Target, a bacterial Dabb family protein: MIQHVVVWKFKEGTEDLQNQFVEGLKGLVGQIDGIRSLHVGRNENPNETYDVSLVMEFDNMEDLSSYANDPRHLAVAKIAKENAEVRACVDFTI

Starting nanobody (VHH): EVQLVESGGGLVQPGGSLRLSCAASGFVFEIYSMGWFRQAPGQEREFVALIAAITGRTDYSDSARGRFTISRDNAKNTVYLQMNSLKPEDTGVYFCAAALLRASRRAEEYKYWGQGTQVTVSS

Folding the sequences together gives this model.
């Protein structure tokens, strides 16, 4: 099992885009094969500075790579690519 | 605030053509599948055409296939319906609708709806 964990910090004033990004990621479930689970949301803690976090699960790195290259994921990811200042990602085995 | 605004309806003779437009705002247009539905007086809203997000794949009702063409322009946040060879049975209010990612013929799958534009086909 591969855990795919991502955290983003978005530009100021992008709350609507952050919401659409979160909903877009949720919408990929059942569209892209290989997603075993997906949890994504906006930061609830006002004392933290990062805005959105994603936790996904895949059977293996091949399924993660297939997801990462899927045009539907790429279109949703573009929201963050254009509006996030920081992205940090760790992929690990459990 | 999400808005879908249809335009281009009107009165046309049988055999004529119309081009409907639907301008979208308030959401990231390129990740939404878009559909056209129509409703005649006293009838349920029926599917006319869809265009999928990302792939641009299209689908049509049996009555629209071969006569109508759906298209989208992501740079203008607009979806179009070119209607050719119009018949009196095409008369109704035409609605633009949007659904996140997944394209569907079923109206209940669409989250956002426009107010509609009237199309009347009569001799």
């Amino acid at each position: 099992m591969i855990q795919h964990v991502v955290v983003w910090k978005f530009k100021e004033g992008t709350e609507d885009l952050q919401n659409q990004f979160v909903e877009g990621l949720k919408g990929l479930v059942g569209q892209i094969d290989g997603i075993r689970s997906l949890h994504v949301g906006r930061n609830e803690n006002p004392n933290e500075t990062y805005d959105v976090s994603l936790v996904m699960e895949f059977d293996n790195m091949e399924d993660l790579s297939s997801y990462a290259n899927d045009p539907r994921h790429l279109a949703v990811a573009k929201i963050a690519k254009e509006n996030a200042e920081v992205r940090a990602c760790v992929d690990f085995t459990i | 605030e999400v808005q879908l605004v249809e335009s281009g309806g009107g009165l046309v003779q049988p055999g004529g053509s119309l081009r409907l437009s639907c301008a979208a705002s308030g959401f990231v247009f390129e990740i939404y599948s878009m559909g056209w539905f129509r409703q005649a007086p006293g009838q349920e809203r029926e599917f006319v055409a869809l265009i999928a997000a990302i792939t641009g794949r299209t689908d049509y009702s049996d009555s629209a296939r071969g006569r109508f063409t759906i298209s989208r322009d992501n740079a203008k946040n607009t979806v179009y319906l070119q209607m050719n060879s119009l018949k009196p049975e095409d008369t109704g209010v035409y609605f633009c609708a949007a659904a996140l990612l997944r394209a569907s013929r079923r109206a209940e799958e669409y989250k956002y709806w426009g107010q509609g534009t009237q199309v009347t086909v009569s001799s």

The site is mostly helical, covering target residues from L17 to L28 and from P71 to I79, plus Q31 in a loop. All three of the nanobody's CDR loops reach it. Residues are numbered sequentially along each chain, not by an antibody scheme. Every structure and outcome here is a prediction from a model, with no experiment behind it. Each candidate is made from, and compared with, the best design so far, which I call the template.

The first candidate changes L to M at position 100, in CDR3, where the leucine rests against target E23 and G24. It is inferior by the score, so leucine stays. The model cannot place this variant reliably, leaving its contacts unknown. Methionine is also hydrophobic, but its flexible, unbranched chain may fit less snugly over a helix glycine.

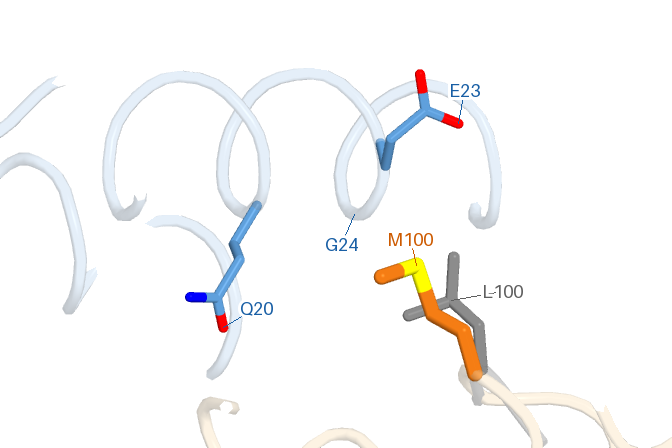
L to M at binder position 100 near target Q20, E23 and G24, with the old side chain gray, the new one orange and target residues blue. Dashes in these pictures mark polar contacts in a single prediction; some don't hold up in repeat predictions, and the text doesn't count them.

In CDR1, the binder's E30 forms a salt bridge with target K78. Changing E to I at position 30 makes predicted binding far weaker, and the replacement is dropped. No dependable pose emerges. Isoleucine presumably gives up the charge pairing without supplying enough packing in return.

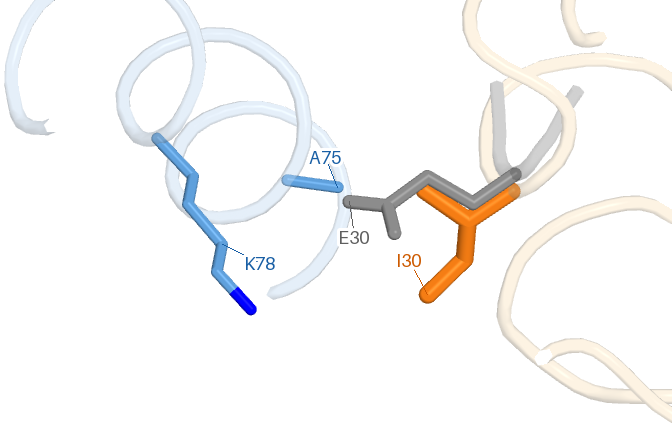
E to I at binder position 30, beside target A75 and K78.

Next comes F to K at position 27, a CDR1 residue that only grazes target Q20. This is predicted to be very harmful, and the template stands. The variant's placement is uncertain, and so small a contact does not explain the loss. The phenylalanine may instead help hold CDR1 in shape.

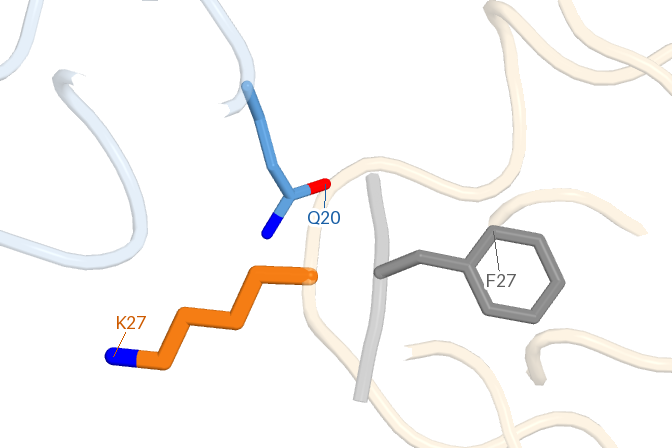
F to K at binder position 27 near target Q20, with the variant overlaid on the template's pose.

Its neighbour V28 makes a backbone hydrogen bond to target Q20 and sits against Q20 and I79. With V to N at position 28, the candidate is far inferior by the score and is discarded. Its binding geometry is unresolved, but a polar amide is probably a poor substitute for valine next to the target's hydrophobic I79.

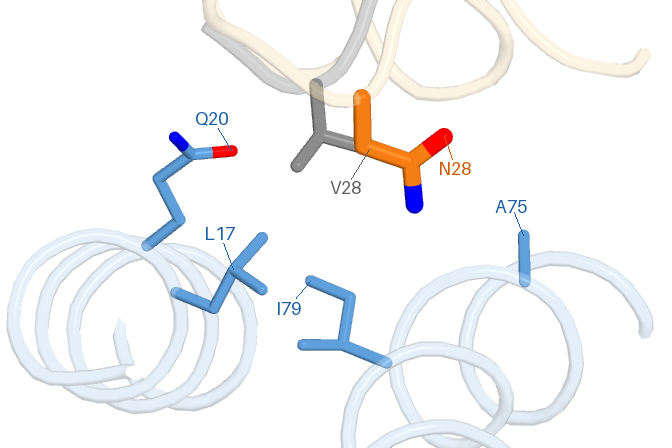
V to N at binder position 28, among target L17, Q20, A75 and I79.

Back in CDR3, R to W at position 102 replaces an arginine lying against target Q31. The result is expected to be a much weaker binder, so the template is unchanged. There is no trustworthy pose to inspect. A rigid indole may be hard to accommodate where a flexible, charged chain meets a polar loop residue.

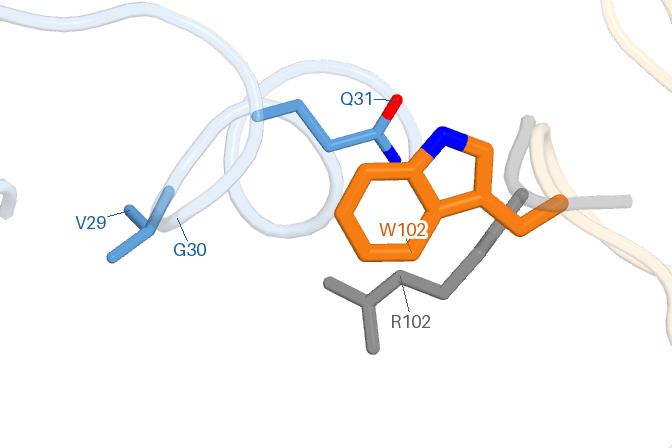
R to W at binder position 102, beside target V29, G30 and Q31.

One candidate pairs F to N at position 27 with L to K at position 100. The phenylalanine brushes target Q20, while the leucine covers target E23 and G24. Predicted binding is much weaker, and neither replacement is kept. The model finds no convincing arrangement. Both changes remove hydrophobic side chains, and either could be responsible.

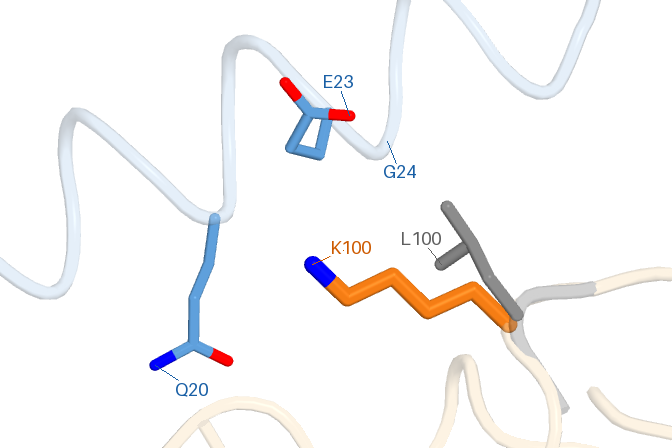
L to K at binder position 100 near target Q20, E23 and G24, superimposed on the template's pose.

Another combines F to Y at position 27, next to target Q20, with I to Y at position 54, where CDR2 meets target P71, R72 and A75. The pair is predicted to be very harmful and is set aside. New contacts cannot be assigned. A large ring at 54 could crowd the target helix, though the added hydroxyl at 27 may matter too.

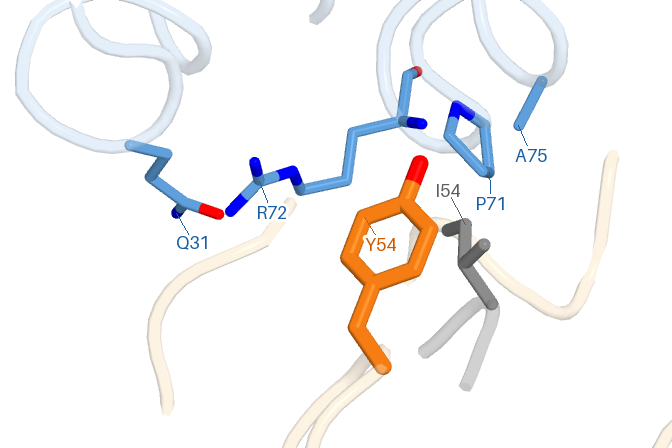
I to Y at binder position 54, with target Q31, P71, R72 and A75.

Changing E to L at position 30 again removes the glutamate that pairs with target K78. This candidate is far inferior by the score and is not adopted. It has no reliable pose either. As with isoleucine, a branched aliphatic chain seems unable to make up for the salt bridge.

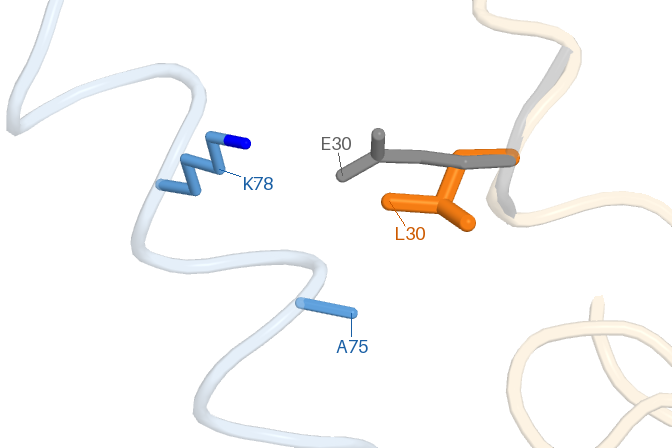
E to L at binder position 30, beside target A75 and K78.

The same partner of target K78 is replaced in E to Y at position 30. The modelled interface improves, and this candidate becomes the template. The tyrosine lies against target A75 and K78. A likely reason is that its broad ring covers the alanine methyl and the lysine's hydrocarbon stem in a way that isoleucine and leucine cannot. The salt bridge thus appears dispensable, given suitable packing.

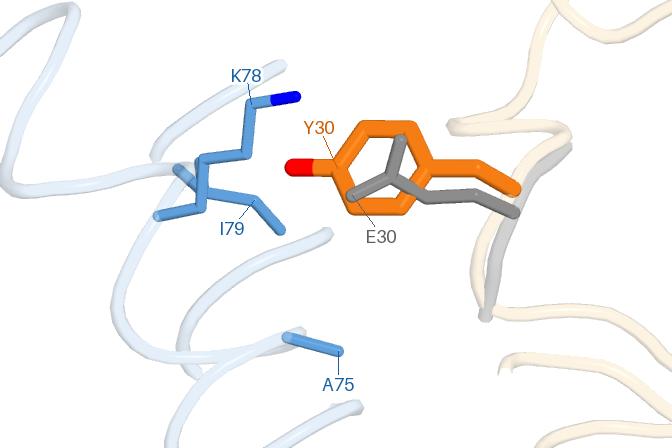
E to Y at binder position 30, with target A75, K78 and I79.

On this template, Y to K at position 32 alters a CDR1 residue with no consistent target contact. Predicted binding is far weaker, so the tyrosine remains. The variant cannot be placed with confidence, and the contacts offer no explanation. The ring might support the binding loops from within the nanobody.

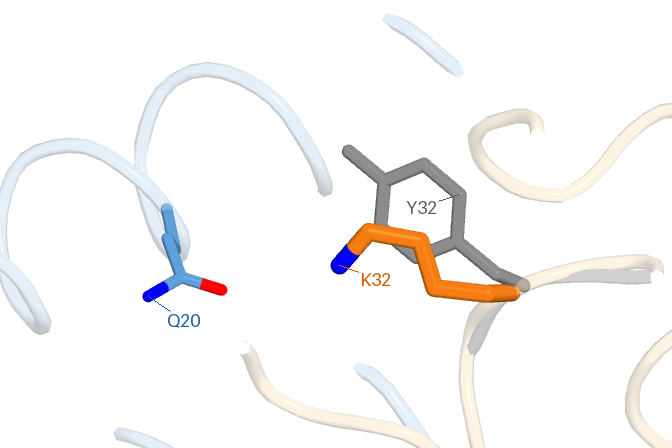
Y to K at binder position 32, shown with target Q20.

The next candidate has Y to I at position 30 and I to M at position 54. In the template, Y30 touches target A75 and K78, and I54 touches target A75. It is expected to be a much weaker binder and is dropped. Its pose is uncertain. Losing the ring is a plausible cause, given how isoleucine fares alone at 30, but the methionine's share is unknown.

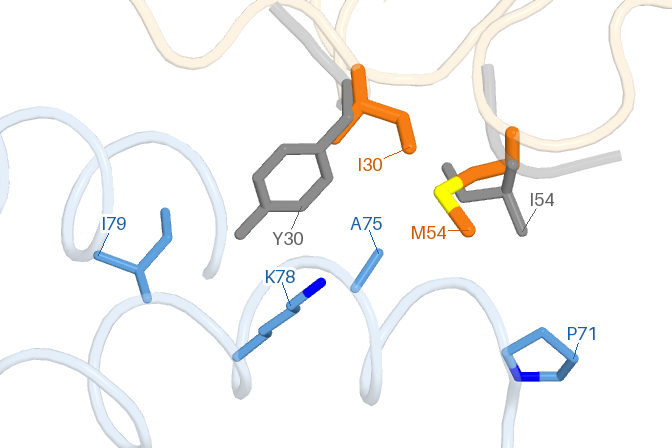
I to M at binder position 54 and Y to I at position 30, near target P71, A75, K78 and I79.

Now take T to D at position 55 together with R to K at position 102. The CDR2 threonine has no lasting contact with the target, and the arginine leans on target Q31. This candidate is superior by the score, and both replacements enter the template. The binder's D55 likewise makes no regular contact, while K102 still meets target Q31. Lysine may fit that loop better, or aspartate may shift the local electrostatics, but the contacts do not show which change helps.

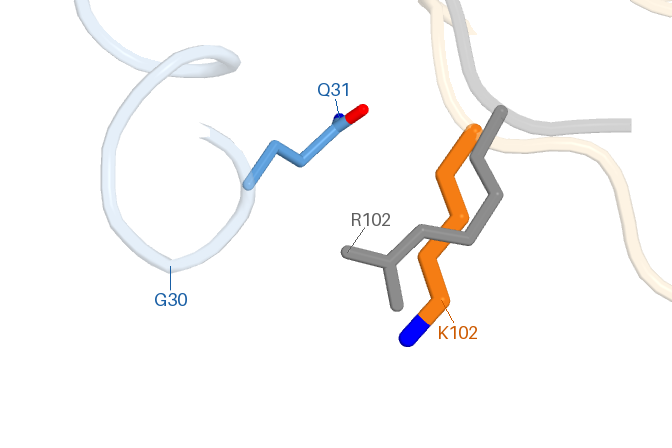
R to K at binder position 102, beside target G30 and Q31.

Two CDR3 neighbours then change together: L to T at position 100 and L to E at position 101. Here the first leucine covers target G24, and the second nestles against target G27, L28 and V76. The combination is predicted to be very harmful, so both leucines stay. No clear binding mode emerges. Burying a carboxylate on this nonpolar patch would probably be costly, and threonine offers less surface for packing.

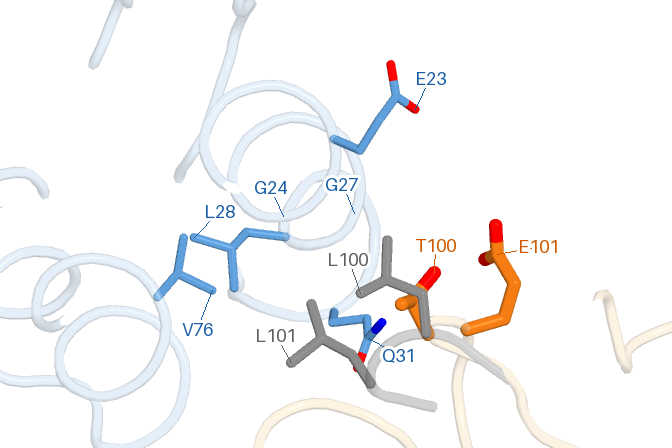
L to E at binder position 101 and L to T at position 100, overlaid on the template's pose near target E23, G24, G27, L28, Q31 and V76.

In CDR2, I to V at position 54 shortens a side chain that currently touches target P71 and A75. Predicted binding is stronger, and the valine joins the template. It sits against target P71 and R72. Keeping the branched, hydrophobic shape with one carbon less may let the loop settle more comfortably on this helix.

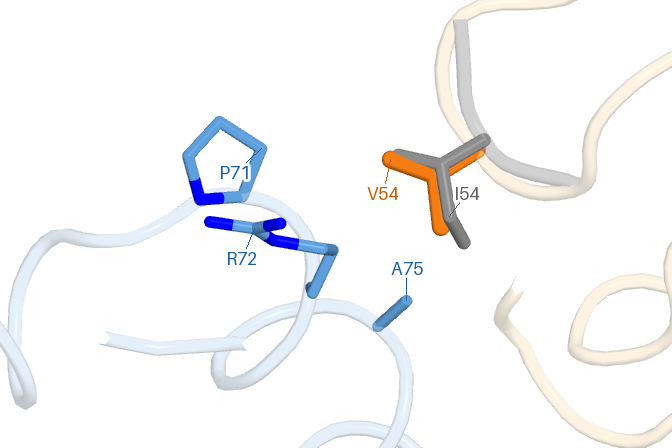
I to V at binder position 54, with target P71, R72 and A75.

In CDR1, F to S at position 27 accompanies I to L at position 31. The phenylalanine skims target Q20, and the isoleucine contacts target A75 and V76. The modelled interface deteriorates sharply, and the template is retained. The binder's S27 hydrogen-bonds to target Q20, L31 keeps the isoleucine's partners, and Y30 gains a hydrogen bond to the backbone of target A75. However, the binder's V28 loses its backbone hydrogen bond to target Q20, and L100 comes away from target G24. This suggests that the loops shift and the new bonds fail to repay the losses, though neither replacement can be singled out.

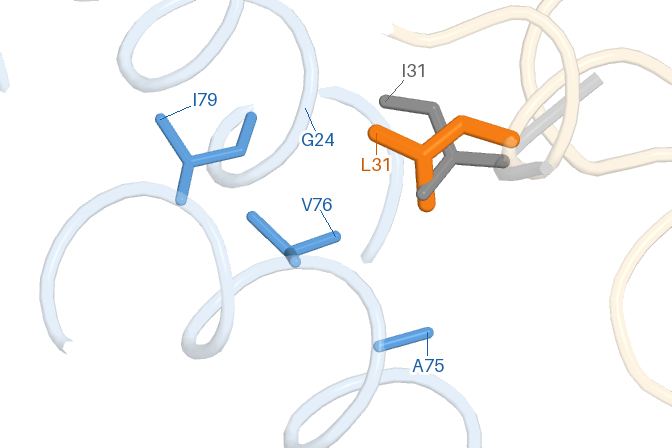
I to L at binder position 31, among target G24, A75, V76 and I79.

Another pairing is V to H at position 28 with K to N at position 102. The valine rests on target Q20 and I79 and the lysine on target Q31, with backbone hydrogen bonds to Q20 and Q31 respectively. The candidate is far inferior by the score and is not kept. Its geometry is too uncertain to read. Histidine may be too bulky and polar for the valine's place, and asparagine may be too short to stand in for lysine.

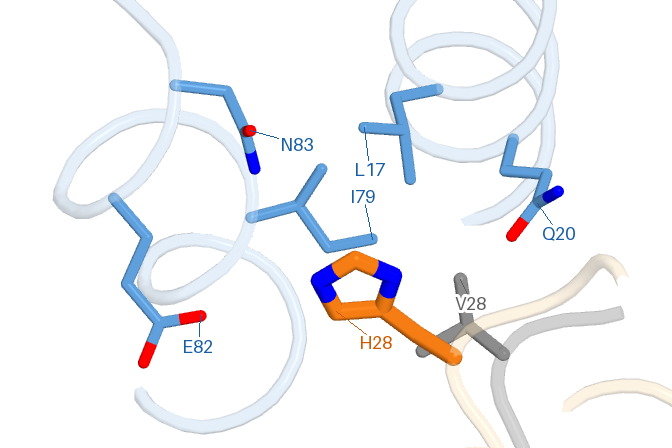
V to H at binder position 28, near target L17, Q20, I79, E82 and N83.

The best design overall is: EVQLVESGGGLVQPGGSLRLSCAASGFVFYIYSMGWFRQAPGQEREFVALIAAVDGRTDYSDSARGRFTISRDNAKNTVYLQMNSLKPEDTGVYFCAAALLKASRRAEEYKYWGQGTQVTVSS

It carries E to Y at position 30, I to V at position 54, T to D at position 55 and R to K at position 102. It is far superior to the start by the score, and its predicted interface is moderately confident.

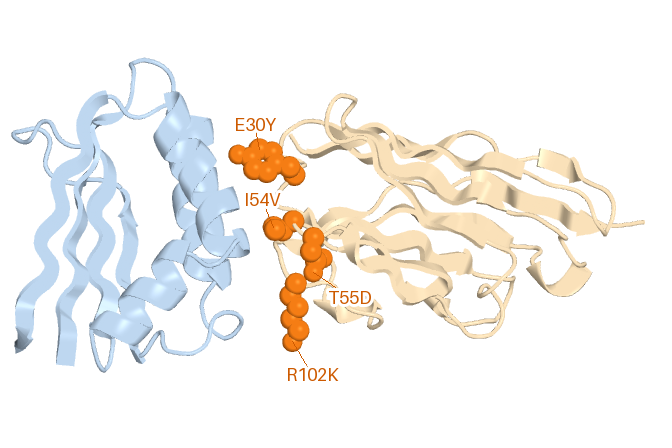
The whole final complex, with the target pale blue, the binder pale orange and side chains that differ from the start as orange spheres.

For this target, the predictions favor closely fitted, mostly hydrophobic packing on the helices. In CDR1, that means a compact V28 against target Q20 and I79 with its backbone hydrogen bond intact, an aromatic Y30 over target A75 and K78, and I31 on target A75 and V76. CDR2 does best with a small, branched V54 at target P71 and R72. In CDR3, the model prefers leucines at 100 and 101 across target G24, G27, L28 and V76, and a long, flexible side chain at 102 by target Q31, with lysine supported only in combination with the binder's D55.

The predictions argue against branched aliphatic residues at binder position 30, polar ones at 28, methionine at 100 and tryptophan at 102. On the weaker evidence of paired replacements, they also disfavor bulk at 54 and polar or charged residues at 100 and 101. They favor keeping the binder's F27 and Y32, even though these rings make little or no contact with the target.